Interviewer: The target is a Fur family transcriptional regulator from Oxalobacter.

Target sequence: MNRSSQYQTRHRKTLFSYLESLSGKHVTASDIHHHFQQLGISIGMSTIYRHLERMIDEGLVNQYLLDKTDAACFEYVGSHQEDEKTSCFHFKCESCGKLIHLHCDELGLIQDHLLKKHGLDINSLRTVLYGSCTQCMNSSHR

Starting minibinder: NLFEYYSELDRKFAEKLFKLLAKFLGEEGAEEVFKNRRGLPMDELFDAAWEKVQSYPPEDRGEFERLLFELFREYAKARRQQ

Folding the sequences together gives this model.
Amino acid sequence: MNRSSQYQTRHRKTLFSYLESLSGKHVTASDIHHHFQQLGISIGMSTIYRHLERMIDEGLVNQYLLDKTDAACFEYVGSHQEDEKTSCFHFKCESCGKLIHLHCDELGLIQDHLLKKHGLDINSLRTVLYGSCTQCMNSSHR
Amino acid sequence: NLFEYYSELDRKFAEKLFKLLAKFLGEEGAEEVFKNRRGLPMDELFDAAWEKVQSYPPEDRGEFERLLFELFREYAKARRQQ
């Protein structure tokens, strides 16, 4: 009968729940550490890194390397639901720097078009749309 | 010798970690991380490096954090293959 470590299992479950609850939003390792601190859980960053590394190797988490100057971002992708296969693009606001995850059927249609009509397969893990979010456009005050 | 007490694999990665820390903290800053942790498990070195990331100027912190995670990932994979 195999025993698993309850301590390591609890840390992994806590991390997994946090990432899953974000509904495809990106987090940094710093954000994850802060979440554990808010729960009153003492955890070293090497432990967080080890769980992330394993989840990436298992295909449960994607690491995004979108800009050389940005921290690596992580996203739970373990539920490969068939209706969620369409597109996974990013938008970066040039005003506030926010990185927004786009789940947009129309971008999926563009991706399919480029592949079928032009023979181009977009690498969505490295594709970013740049512009201004409406929050930044609306925050101009007189 | 900052790396004297490490096995071959751990020494290789301790040297890589030193280079990474020197890039962001300067050689003296990298030495500070290592000199009080000679022979300690590599996880202790990585945790100390993470603390340096947290105190690094916010504008440049992202690259430091990203490179640190990539190095840790390489190390973790190498340890599993031994």

Designer: All structures and outcomes here are computed predictions, and none comes from an experiment.

Interviewer: What does the swap E59K do to the binder?

Designer: Predicted binding is essentially unchanged. The swap reverses a charge in a loop, where neither glutamate nor lysine keeps in touch with the target. The starting design remains the reference, the best so far, on which each mutant is built.

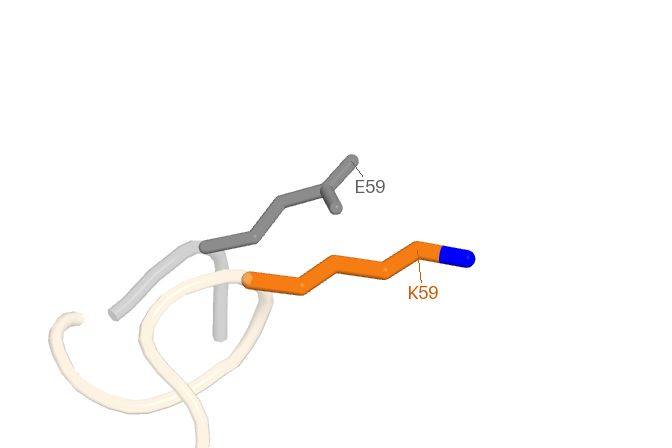
E59K, with no target residue near enough to draw; close-ups show the old side chain in gray, the new in orange and target residues in blue. Only one of the repeated predictions is pictured each time, with dashes for its possible hydrogen bonds; the discussion ignores those that don't recur across predictions.

Interviewer: And D43E, in helix 3?

Designer: It comes out level in the prediction, so Asp43 stays. The longer glutamate gives up aspartate's contact with the target's Ser46 but preserves the salt bridge to its Arg50.

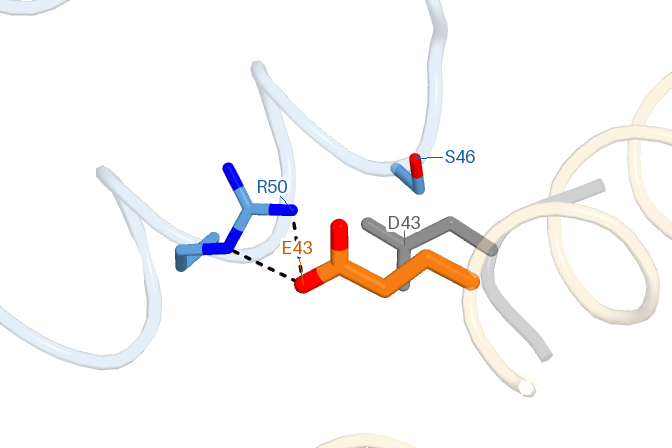
D43E with the target's Ser46 and Arg50.

Interviewer: How does F69T, in helix 4, fare?

Designer: It is predicted to bind about as well, and is not kept. Phe69 nestles among the target's Tyr49, Leu52, Ile56, Gln63 and Phe74. Threonine reaches only Tyr49, but hydrogen-bonds to it, and the binder's Glu65 gains a hydrogen bond to the target's Ser30. Those bonds may offset the lost hydrophobic packing.

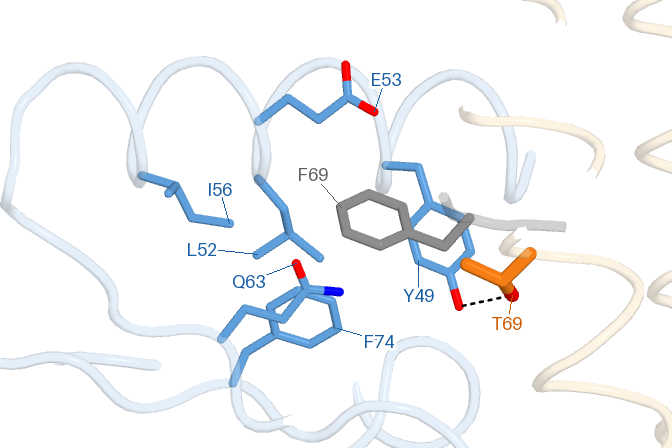
F69T with the target's Tyr49, Leu52, Glu53, Ile56, Gln63 and Phe74.

Interviewer: What about K77A, further along that helix?

Designer: There is no real predicted change, and Lys77 stays. Alanine drops the salt bridge to the target's Asp57. The binder's Arg73 and Arg80 also pair with that aspartate in the reference, which may make the lysine dispensable.

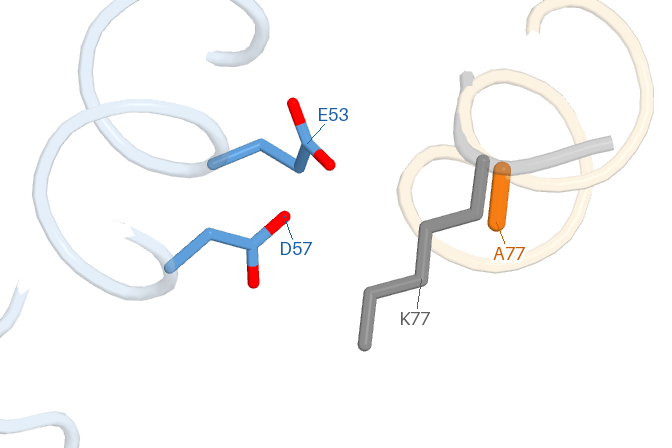
K77A with the target's Glu53 and Asp57.

Interviewer: What happens with F72Y, also in helix 4?

Designer: That is a predicted gain, and this mutant becomes the reference. Phe72 lies against the target's Ser46, Tyr49 and Arg50, whereas tyrosine lies against Arg50 and Glu53. The binder's Phe69 picks up Glu53 too, while helix 3 sheds some contacts. A ring with a polar tip plausibly suits these charged neighbours, though no hydrogen bond from the hydroxyl appears.

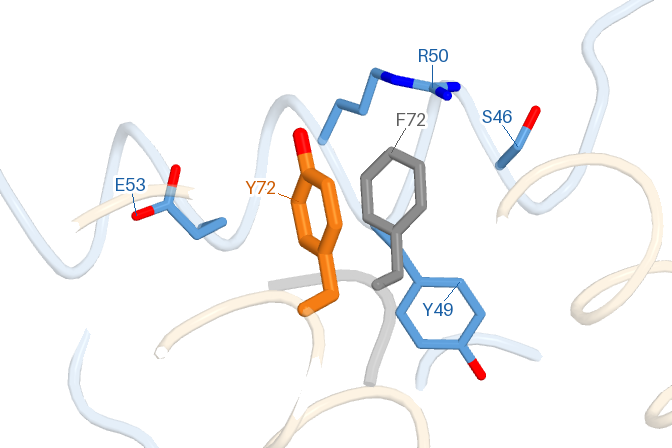
F72Y with the target's Ser46, Tyr49, Arg50 and Glu53.

Interviewer: And the same swap at another position, F69Y?

Designer: It comes out behind in the prediction, so Phe69 stays. Tyrosine forms hydrogen bonds to the target's Glu53 and Gln63 but leaves its Leu52 and Ile56, and the binder's Arg73 loses its own bond to Gln63. Since the smaller threonine is tolerated in the starting design, the trouble may be fitting a hydroxyl onto an already large ring.

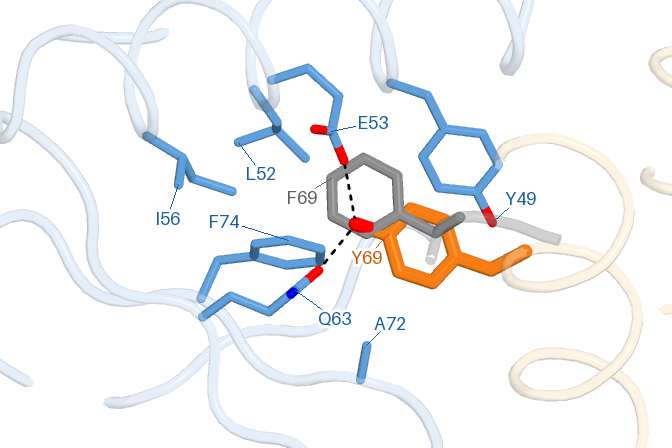
F69Y with the target's Tyr49, Leu52, Glu53, Ile56, Gln63, Ala72 and Phe74.

Interviewer: Where does R73L, in the same helix, land?

Designer: This mutant is expected to be a weaker binder and is set aside. Both side chains touch the target's Glu53, but leucine cannot reproduce arginine's hydrogen bond to its Gln63. Removing a positive charge beside an acidic patch probably costs something as well.

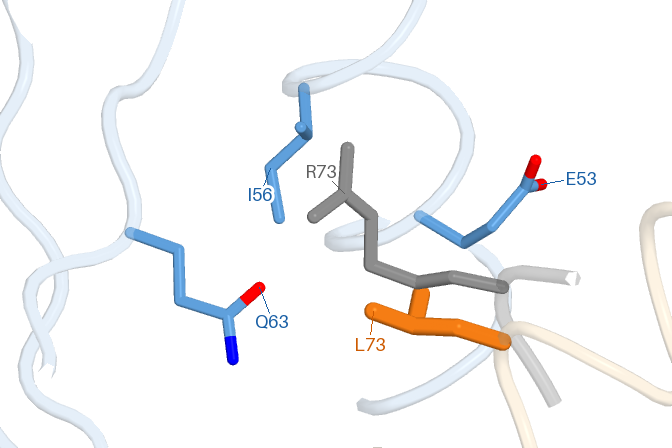
R73L with the target's Glu53, Ile56 and Gln63.

Interviewer: Back in helix 3, what does D43Q do?

Designer: The prediction hardly moves, and the reference stands. Asp43 holds the target's Arg50 through a salt bridge and a backbone hydrogen bond, while neutral glutamine only grazes it. That pairing apparently contributes little.

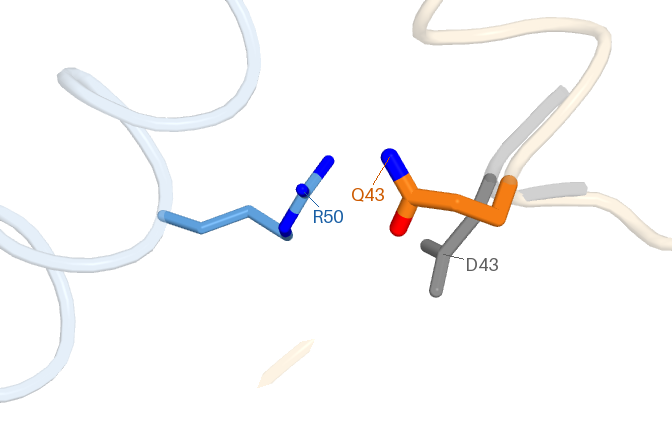
D43Q with the target's Arg50.

Interviewer: And R80H, near the binder's C-terminus?

Designer: It brings a large predicted loss, so Arg80 stays. Arginine makes salt bridges to both Glu53 and Asp57 of the target. Histidine, shorter and mostly uncharged, has no lasting contact at all. Reach and positive charge both seem to matter here.

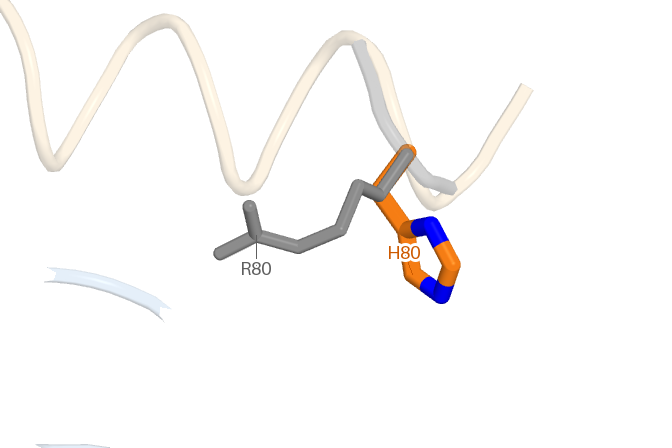
R80H, with the old binder laid onto the new pose and no target residue near enough to draw.

Interviewer: How about E65Y, early in helix 4?

Designer: It is predicted to bind far worse and is discarded. Glu65 rests against the target's Tyr49 and hydrogen-bonds to it. With tyrosine, the binder's placement becomes uncertain, so the new contacts cannot be trusted. A bulky ring may fit poorly where the flexible acid sits.

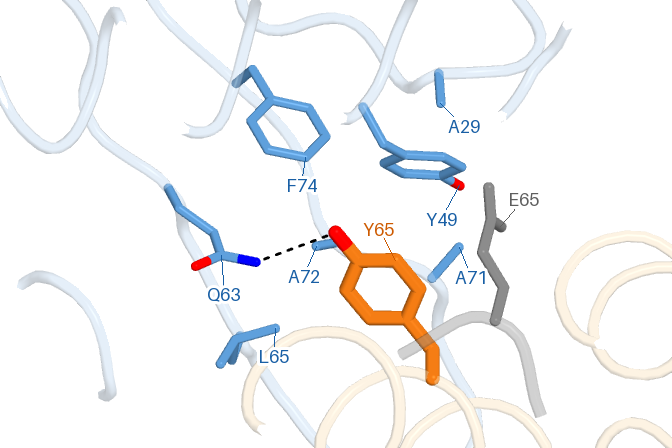
E65Y with the target's Ala29, Tyr49, Gln63, Leu65, Ala71, Ala72 and Phe74.

Interviewer: What comes of Y72R?

Designer: The mutant falls far behind in the prediction, and Tyr72 stays. The ring's contacts with the target's Arg50 and Glu53 give way to a complex that cannot be modelled reliably. Losing the flat ring and putting a positive charge near Arg50 could both contribute.

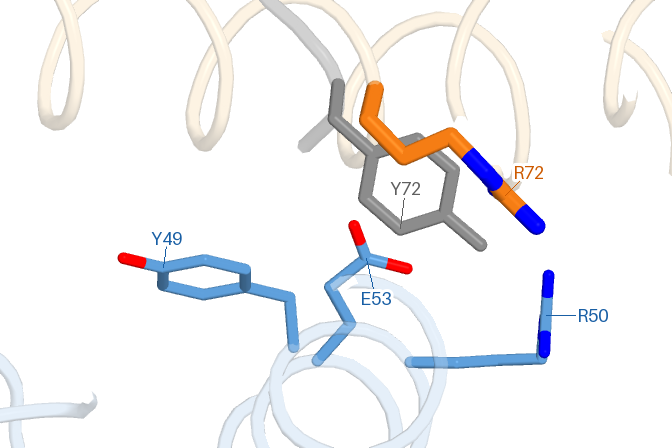
Y72R with the target's Tyr49, Arg50 and Glu53.

Interviewer: What does E59K do on the current reference?

Designer: This time it comes out ahead in the prediction, giving a new reference with both F72Y and E59K. The loop residue still stays clear of the target. Elsewhere, the binder's Asp43 and Asp47 gain contacts along the target's Gly44 to Ser46, while its Trp50 and Glu65 let go of the target's Tyr49. These shifts don't clearly explain the result, but the swap's effect may depend on the surrounding sequence.

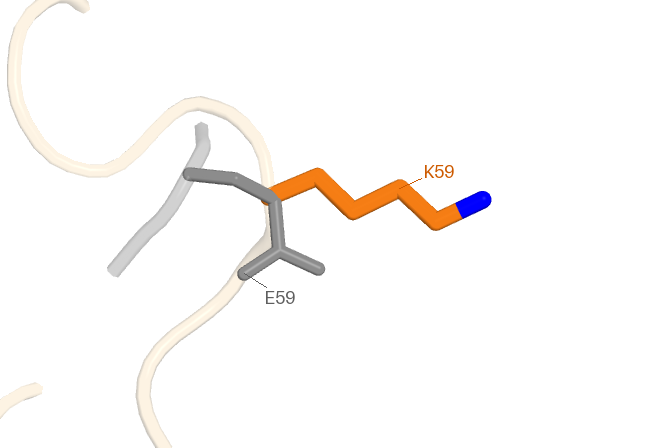
E59K, with no target residue near enough to draw.

Interviewer: And D43S?

Designer: Predicted binding holds steady, and the swap is not adopted. In this reference Asp43 simply leans on the target's Ser46, and the new serine makes a backbone hydrogen bond to that residue instead. Glutamate, glutamine and serine all prove interchangeable with aspartate here.

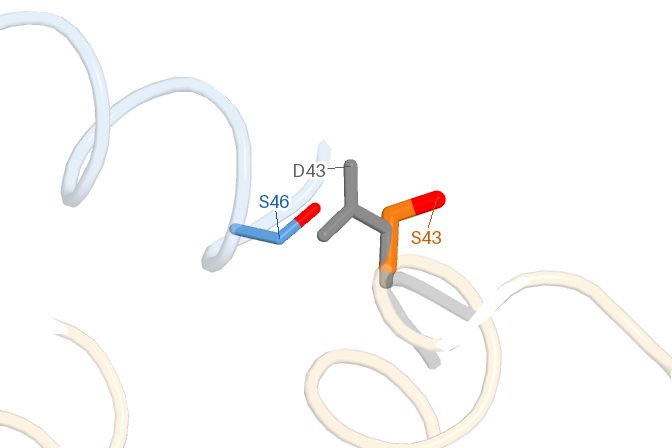
D43S with the target's Ser46.

Interviewer: What about K16R, in helix 1?

Designer: It is neither a predicted gain nor a loss, so Lys16 stays. The charge is conserved, and neither side chain engages the target.

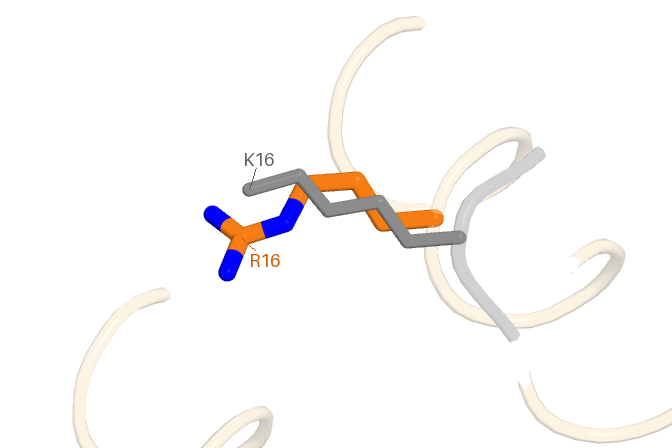
K16R, with no target residue near enough to draw.

Interviewer: How does W50H, in helix 3, turn out?

Designer: It is predicted to bind worse, and Trp50 is retained. Tryptophan covers the target's Ser30, His33 and Met45 and hydrogen-bonds to Ser30. Histidine keeps the bond but lies only against Met45, which suggests that the broad ring surface is what counts.

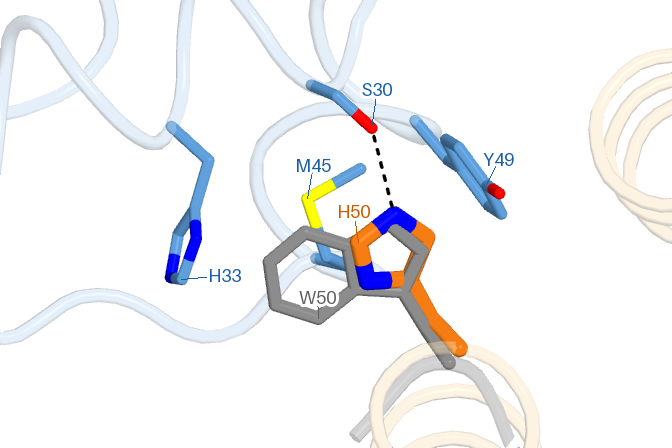
W50H with the target's Ser30, His33, Met45 and Tyr49.

Interviewer: And Y72Q?

Designer: A weaker binder is expected, so the reference is unchanged. Tyr72 now sits against the target's Tyr49 and Arg50, whereas glutamine merely brushes those two and Ser46. The binder's Asp43 and Asp47 lose contacts too. With arginine also behind, the position seems to need an aromatic ring, and polarity alone is no substitute.

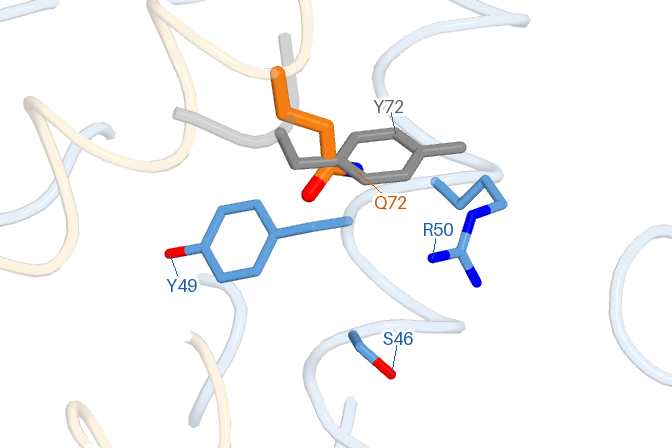
Y72Q with the target's Ser46, Tyr49 and Arg50.

Interviewer: What is the result of D47L, in helix 3?

Designer: It is a predicted loss, and Asp47 stays. Aspartate touches the target's Gly44 and hydrogen-bonds to the backbone of Met45 and Ser46, as well as to the Ser46 side chain. That resembles an acid capping the start of a helix. Leucine touches Ser46 but its side chain cannot make those bonds, and the binder's Trp50 also loses hold of the target's Ser30.

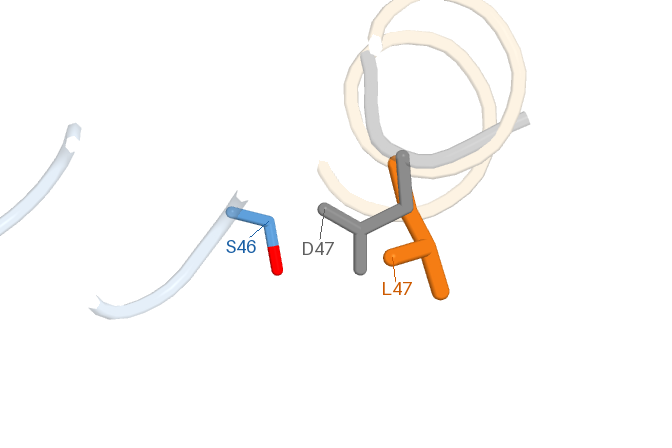
D47L with the target's Ser46, the old binder laid onto the new pose.

Interviewer: Which design is best overall?

Designer: The one carrying F72Y and E59K. It is expected to be a far stronger binder than the starting design, and its interface is modelled with confidence.

Final sequence: NLFEYYSELDRKFAEKLFKLLAKFLGEEGAEEVFKNRRGLPMDELFDAAWEKVQSYPPKDRGEFERLLFELYREYAKARRQQ

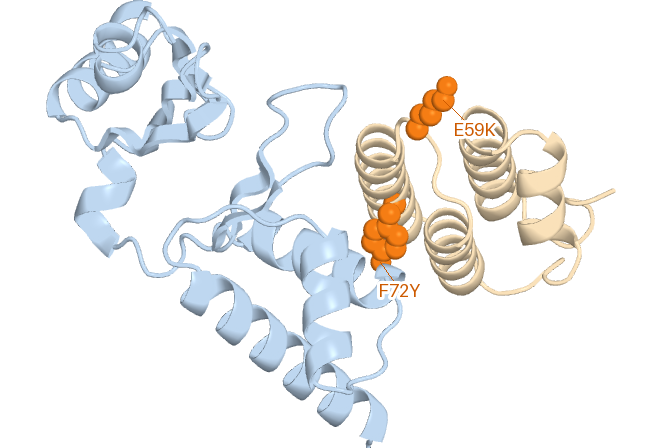
The final complex, with the target in pale blue, the binder in pale orange and the side chains that differ from the start as orange spheres.

Interviewer: What does this target want from a binder?

Designer: The predictions favor an interface carried by binder helices 3 and 4. On helix 3, they favor a small hydrogen-bond acceptor, Asp47, against the target's Met45 and Ser46 backbone, and a broad ring, Trp50, over its Ser30, His33 and Met45.

On helix 4, they favor an aromatic at 72, preferably tyrosine, beside the target's Tyr49 and Arg50. Long, positive side chains, Arg73 and especially Arg80, suit its Glu53 and Asp57. Glu65 is worth keeping as a polar partner for the target's Ser30 or Tyr49. Phe69 fits the hydrophobic patch around the target's Leu52, Ile56 and Phe74, although threonine is tolerated in the starting design.

Away from the interface, Lys59 is favored alongside Tyr72, for unclear reasons. Binder positions 16, 43 and 77 accept the swaps tried. The predictions argue against tyrosine at 65 or 69, leucine at 47 or 73, histidine at 50 or 80, and giving up the ring at 72.